Designing a nanobody against a halobacterial hydrolase

The target is a hydrolase from Halobacteria, or possibly one domain of it.

Target sequence: MSVDYDSLAFERLGHASVRIETDDGTVVYVDPWSDVLEGEPGDGDVVFVTHDDFDHYDPDAIEAVAGKDATVAVYEDVDTADLTFDVVDLPYEGEVTVDGIDVRTVPAYNDPGGDHVDDDGEPFHADGEVIGLILDLEGTTVYVPSDTDFLPHHEGIRADVFVPPIGGHFTMDRHEAADFARSVEPELVLPVHYDTFDPIETDPEAFASDVEDAGIRVELF

Starting nanobody: EVQLVESGGGLVQPGGSLRLSCAASGFDISLYIMSWVRQAPGKGLEWIGRIHLVGSTTYNPSLESLVTISRDNSKNTLYLQMNSLRAEDTATYYCARGNPFRRKPLGGLNYWGQGTTVTVSS

Computed backbone of the complex, before any changes:
Amino acid sequence: MSVDYDSLAFERLGHASVRIETDDGTVVYVDPWSDVLEGEPGDGDVVFVTHDDFDHYDPDAIEAVAGKDATVAVYEDVDTADLTFDVVDLPYEGEVTVDGIDVRTVPAYNDPGGDHVDDDGEPFHADGEVIGLILDLEGTTVYVPSDTDFLPHHEGIRADVFVPPIGGHFTMDRHEAADFARSVEPELVLPVHYDTFDPIETDPEAFASDVEDAGIRVELF
Amino acid sequence: EVQLVESGGGLVQPGGSLRLSCAASGFDISLYIMSWVRQAPGKGLEWIGRIHLVGSTTYNPSLESLVTISRDNSKNTLYLQMNSLRAEDTATYYCARGNPFRRKPLGGLNYWGQGTTVTVSS
Repeated sequence: MSVDYDSLAFERLGHASVRIETDDGTVVYVDPWSDVLEGEPGDGDVVFVTHDDFDHYDPDAIEAVAGKDATVAVYEDVDTADLTFDVVDLPYEGEVTVDGIDVRTVPAYNDPGGDHVDDDGEPFHADGEVIGLILDLEGTTVYVPSDTDFLPHHEGIRADVFVPPIGGHFTMDRHEAADFARSVEPELVLPVHYDTFDPIETDPEAFASDVEDAGIRVELF
Repeated sequence: EVQLVESGGGLVQPGGSLRLSCAASGFDISLYIMSWVRQAPGKGLEWIGRIHLVGSTTYNPSLESLVTISRDNSKNTLYLQMNSLRAEDTATYYCARGNPFRRKPLGGLNYWGQGTTVTVSS
């Protein structure tokens, strides 16, 4: 199902895999994953990867979505030895331009003092392992925070479109994600990373209602 | 307390098959990447493969045709099926628990079983 905002069309492939098409026909994928991908679209002009987890970095999915001259931009911590593409490295925190797309990377991780830790108290996503992406697409900013908690360094970040995980357990639950959305003050929220497997089952309609009460549009896509 | 206990090792003829089990306790195996690793006598560790939370598997390419990893979440048990065994498959076989999502073959394997020994010999 496609959701339009400004000149952008958003499609959720499933889980945290998102396709964005611009008015001029540029196609961007974020974190494509074979388990939720249908076919081999081969239409991607730019493919972004936020971290080295099996549900976010998938060489077969990257190959399936990438067009003939695609640019593949990957967080530098990810081991990409199994890719056949030349890779543009994305820094942990910084700014880079990828094929004319201005990209800001934002540290993403679980609060080590919070609840998203394994049986040993280690965070599921440690500091240094994940990036969030703020993409400037035809003047519209799209923030994909990736697998993170809502952290103090997120204060002051603004974007037009916000694409948060809401599944809990390994990432923000729907309540924390709603708080993050209110902080970002976007025009549109597109929740991801939920219901894919049992521990991350949630109530997306309740999430939407919570965020919409603050005057922010939510689309369950 | 996290525990992993391998079983099913023993002596097997060349060309034979064997299924190893890894009984897990103290955690839910469906919430973690689980790996099989082996160590031949006098050699280093060799990663065999892993199973992800969603049930998909990834294998060491050199072993992919010989092994299958599966699990039974209701028994909290991981399995390694090995076929067409050769003398070079003689090793101690370990199951290990990784992070829920990180793909690194030997990195992040924080809990290991004691191992079960497989000897492939005439």

The site is made of target loops that mix acidic residues, including Asp52, Asp53, Asp119, Asp120 and Glu129, with aromatic ones, including Trp33, Phe54, Phe124, Phe170 and Phe197. The nanobody meets it with its three binding loops: CDR1 (around position 32), CDR2 (around 54) and CDR3 (around 101). Numbering runs sequentially along each chain and follows no antibody scheme.

Every structure and binding effect described here is a computed prediction, not a measurement. Each design is made from, and compared with, the working design: the best so far, initially the starting nanobody.

1. What does Val54Pro + Phe101Leu do? It ranks far higher and becomes the working design. In CDR2, Pro54 keeps valine's contacts with target Trp33 and Phe197 and also reaches target Phe54. In CDR3, Leu101 stays against target Asp53 and Phe170 and keeps a backbone hydrogen bond to Phe54, but its other packing shifts from target Phe54, Asp55 and Phe197 to Phe124 and His125. Proline may steady its loop, and leucine may fit better among the rings, but neither edit can be credited separately.

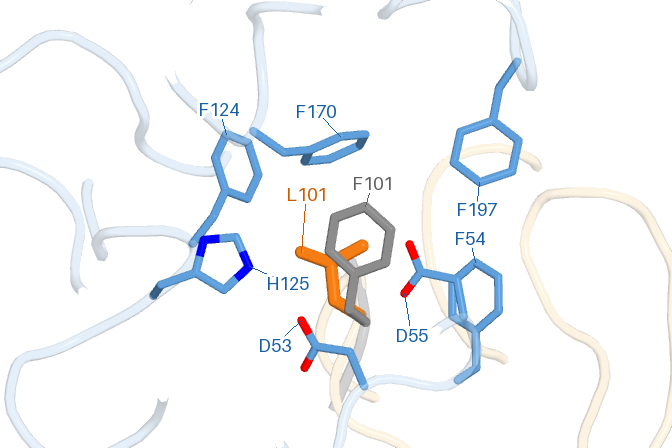
Phe101Leu is shown among target Asp53, Phe54, Phe124, His125 and Phe170, with the old side chain gray, the new one orange and target residues blue. These views use one predicted model apiece and draw its polar contacts as dashes; the discussion ignores those that don't recur across predictions.

2. How does Arg102Lys fare? It scores below the working design and is dropped. Binder Arg102 forms salt bridges with target Asp52, Asp77 and Glu129 and rests against Glu129. Lysine bridges to Asp53 and Glu129 without that packing, and binder Arg103 loses its bridge to target Asp52. Contacts appear elsewhere, including a hydrogen bond from binder Ser56 to target Asp35, but in this setting they apparently do not compensate.

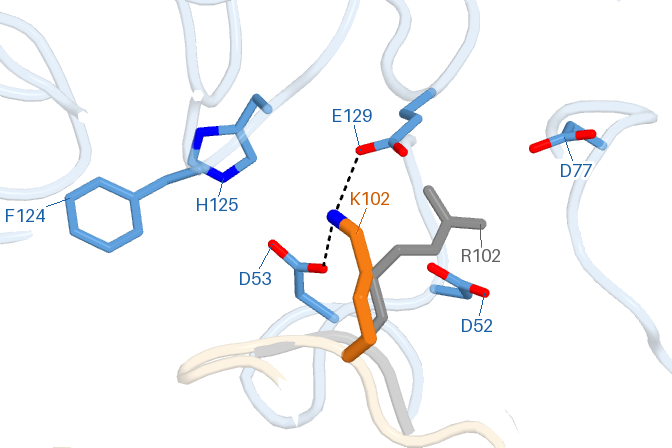
Arg102Lys is shown with target Asp52, Asp53, Asp77 and Glu129.

3. What happens with Leu101Gly? The design is far inferior by the score, so leucine stays. Glycine removes the side chain that lay against target Asp53, Phe124, His125 and Phe170, and the nanobody can no longer be placed reliably on the target. Lost packing and a floppier CDR3 are both plausible causes.

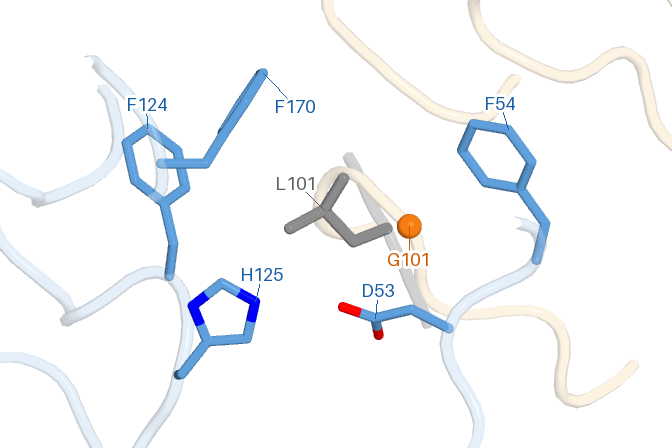
Leu101Gly is shown with target Asp53, Phe54, Phe124, His125 and Phe170.

4. Where does Leu53Ile + Arg102Ala rank? It ranks far lower and is set aside. In the working design, Leu53 touches target Phe54 and Phe170, while Arg102 pairs with the target's acidic cluster. Isoleucine branches closer to the backbone, and alanine has neither charge nor reach. Either could disturb the fit, but no dependable model of the complex emerges to show how.

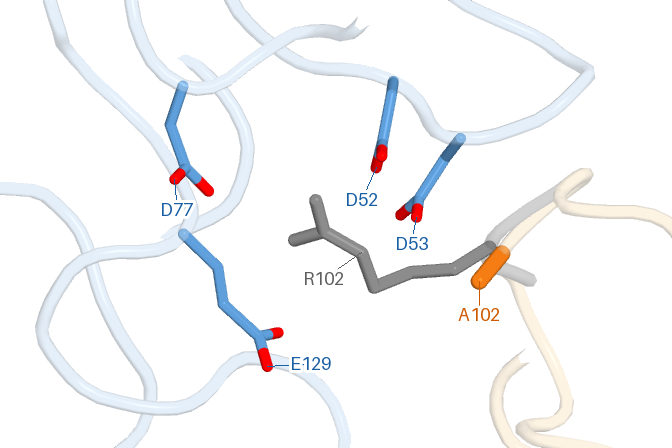
Arg102Ala appears beside target Asp52, Asp53, Asp77 and Glu129.

5. What about Leu53Phe + Arg102Tyr? This pair scores far below the working design and is not kept. Its placement is uncertain, so the new contacts are unknown. A ring at binder position 53 might crowd target Phe54 and Phe170, and neutral tyrosine cannot replace arginine's salt bridges.

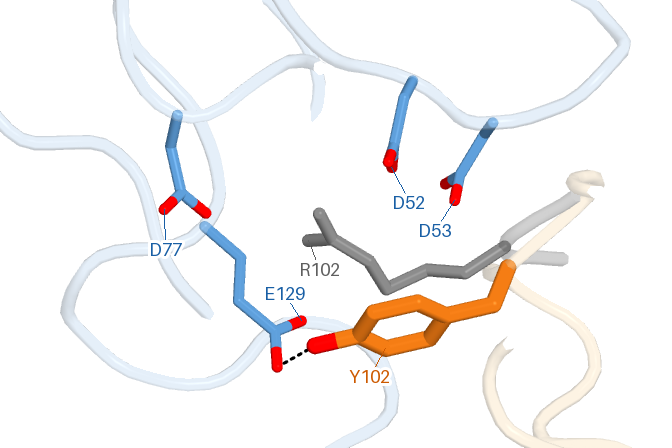
Arg102Tyr appears beside target Asp52, Asp53, Asp77 and Glu129.

6. How does Pro100Asn + Leu101Gly compare? By the score it is far inferior, and both edits are discarded. Binder Pro100 had rested on target Phe124, beside the packed Leu101. Replacing both probably loosens the loop, and no clear binding arrangement is predicted. Leu101Gly already does great harm alone, so this says little about asparagine.

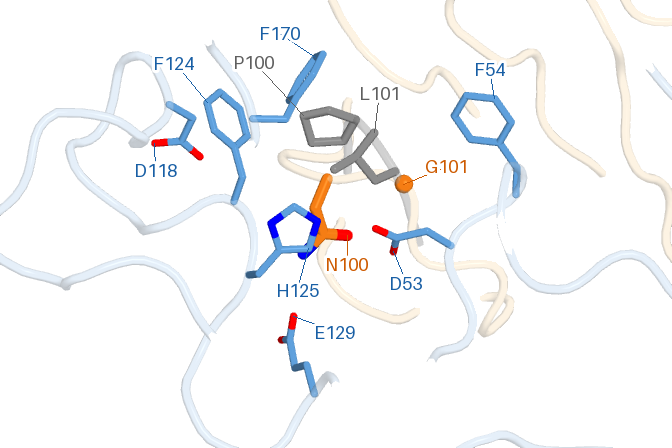
Pro100Asn + Leu101Gly is drawn with target Phe54, Phe124, His125 and Phe170.

7. What comes of Leu101Ser + Lys104His? The design ranks far lower and is left behind. Binder Lys104 only grazes target Asp52, whereas Leu101 sits among the target's rings. That makes the small, polar serine the likelier culprit, although the edits are not separated and the modelled complex is unreliable.

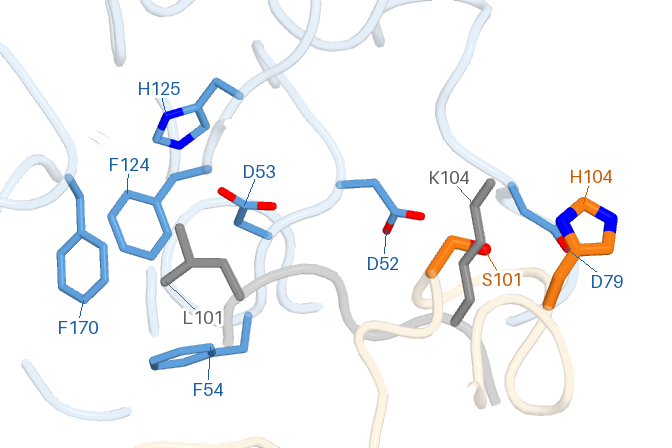
Leu101Ser + Lys104His is laid onto the earlier design's pose, near target Asp52, Asp53, Phe124, His125 and Phe170.

8. What is the effect of Ser56Asn? It scores far below the working design, which keeps its serine. Binder Ser56, in CDR2, makes only glancing contact with target Asp35, yet with asparagine the nanobody has no trustworthy position. The contacts do not explain so large an effect.

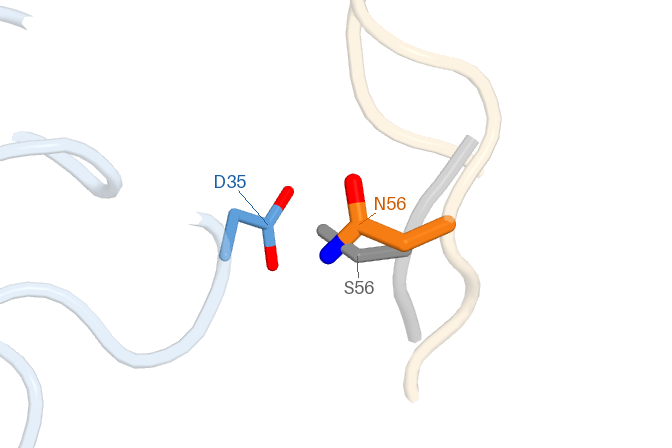
Ser56Asn is shown next to target Asp35.

9. How does Tyr32His + Arg103Tyr turn out? It is far inferior by the score, and neither edit is retained. In CDR1, Tyr32 had lain against target Asp119 and hydrogen-bonded to it. Binder Arg103 had formed salt bridges with target Asp52 and Asp82 while touching Phe54 and Tyr57. The new complex is too uncertain to inspect, but the shorter histidine and the lost charge could each cost an anchor.

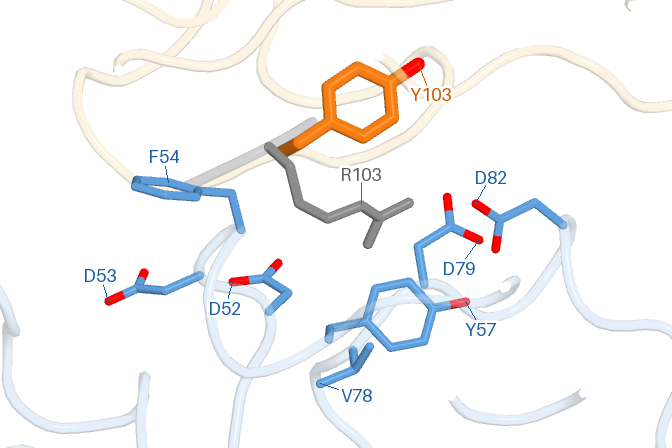
Arg103Tyr is drawn with target Asp52, Phe54, Tyr57 and Asp82.

10. Where does Pro54Val + Ser56Thr land? It ranks far lower, leaving the working design unchanged. The edits remove the proline that met target Trp33, Phe54 and Phe197 and add a branch near target Asp35, and no convincing placement results. Valine did fit in the starting nanobody, so threonine or the combination with Leu101 may share the blame.

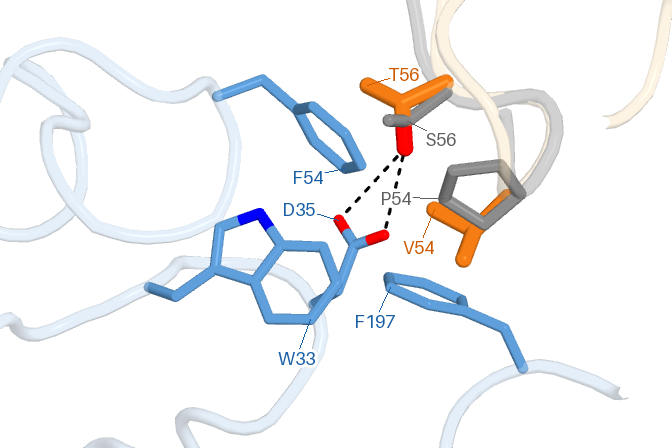
Pro54Val + Ser56Thr is shown with target Trp33, Asp35, Phe54 and Phe197.

11. What does His52Leu + Leu101Thr bring? The pair scores far below the working design and is dropped. Binder Leu52 touches target Phe54, as histidine did. Binder Thr101 keeps the backbone hydrogen bond and adds a hydrogen bond to target Asp53, but loses contact with Phe124 and His125. Binder Arg103 also loses its salt bridge to target Asp52. The polar gain may not repay these losses, though Leu52 could contribute too.

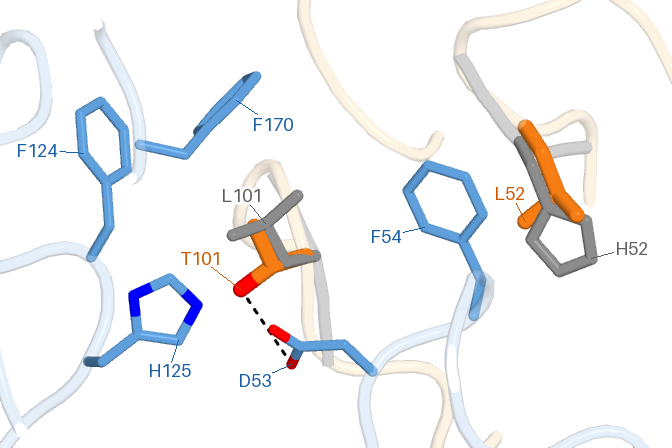
His52Leu + Leu101Thr appears with target Asp53, Phe54, Phe124, His125 and Phe170.

12. How does His52Tyr + Asn99His fare? It is superior by the score and becomes the working design. Binder Tyr52 keeps the contact with target Phe54, now with a larger ring. Binder Asn99 had no consistent partner, whereas His99 lies against target Phe124 and hydrogen-bonds to its backbone. Binder Leu101 also gains packing against target Phe54. Better contact with the aromatic residues may explain the gain, but each edit's share is unknown.

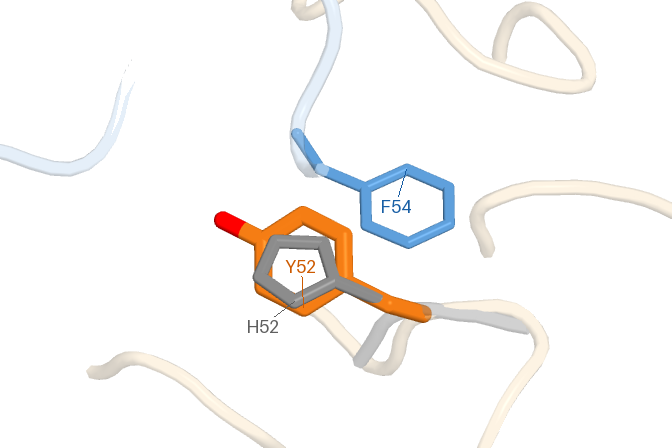
His52Tyr is shown beside target Phe54.

13. What follows from Leu101Asn? It ranks lower, so leucine remains. Asparagine keeps the backbone bond and adds hydrogen bonds to target Asp53 and His125, but gives up leucine's packing against Phe54 and Phe170. Binder His99 also loses its hydrogen bond to target Phe124. Nonpolar packing seems to be worth more here than added polar contacts.

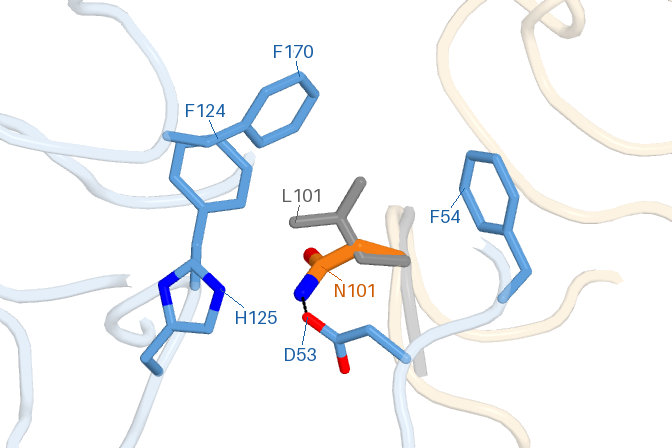
Leu101Asn is drawn with target Asp53, Phe54, His125 and Phe170.

14. What does Arg102Lys do in the current working design? It scores above that design and is kept. Arginine bridged to target Asp77 and Glu129, whereas lysine bridges to Asp52, Asp53 and Glu129. Binder Leu31, Leu53 and Ser56 gain contacts with target Pro199, Phe197 and Asp35, respectively, while binder His99 lets go of Phe124 and Leu101 loses its packing against Phe54. The same edit ranked lower in design 2, so its value depends on His52Tyr + Asn99His, which may let lysine settle differently among the acids.

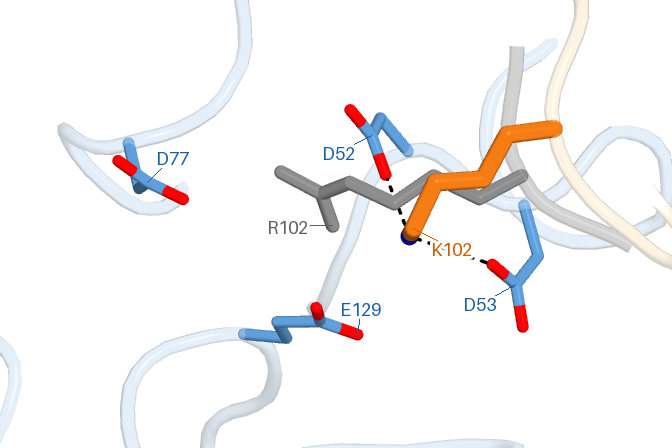
Arg102Lys is shown among target Asp52, Asp53, Asp77 and Glu129.

Design 14 is the best overall, carrying His52Tyr + Val54Pro + Asn99His + Phe101Leu + Arg102Lys. It ranks far higher than the starting nanobody, and its interface is predicted with confidence.

Final sequence: EVQLVESGGGLVQPGGSLRLSCAASGFDISLYIMSWVRQAPGKGLEWIGRIYLPGSTTYNPSLESLVTISRDNSKNTLYLQMNSLRAEDTATYYCARGHPLKRKPLGGLNYWGQGTTVTVSS

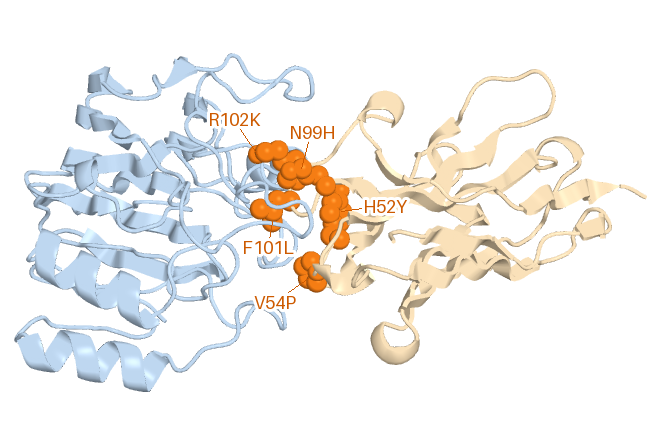
The whole final complex shows the target in pale blue and the binder in pale orange, with side chains that differ from the start as orange spheres.

The predictions favor a binder that covers this target's aromatic residues with nonpolar side chains and meets its acids with positive charge. In CDR2, Tyr52, Leu53 and Pro54 gather around target Phe54. In CDR3, Pro100 and Leu101 supply further packing, with the backbone of Leu101 hydrogen-bonded to target Phe54. Binder position 102 suits a long, positive side chain, with lysine or arginine preferred according to the surrounding sequence. Binder Tyr32, Ser56 and Arg97 add polar anchors to target Asp119, Asp35 and Asp120, respectively, and binder Arg103 hydrogen-bonds to the target's backbone.

The predictions disfavor glycine or small polar residues at binder position 101, even when they add hydrogen bonds, and asparagine at 56. Removing the charge at 102 or 103 also looks risky, although that evidence comes only from paired edits.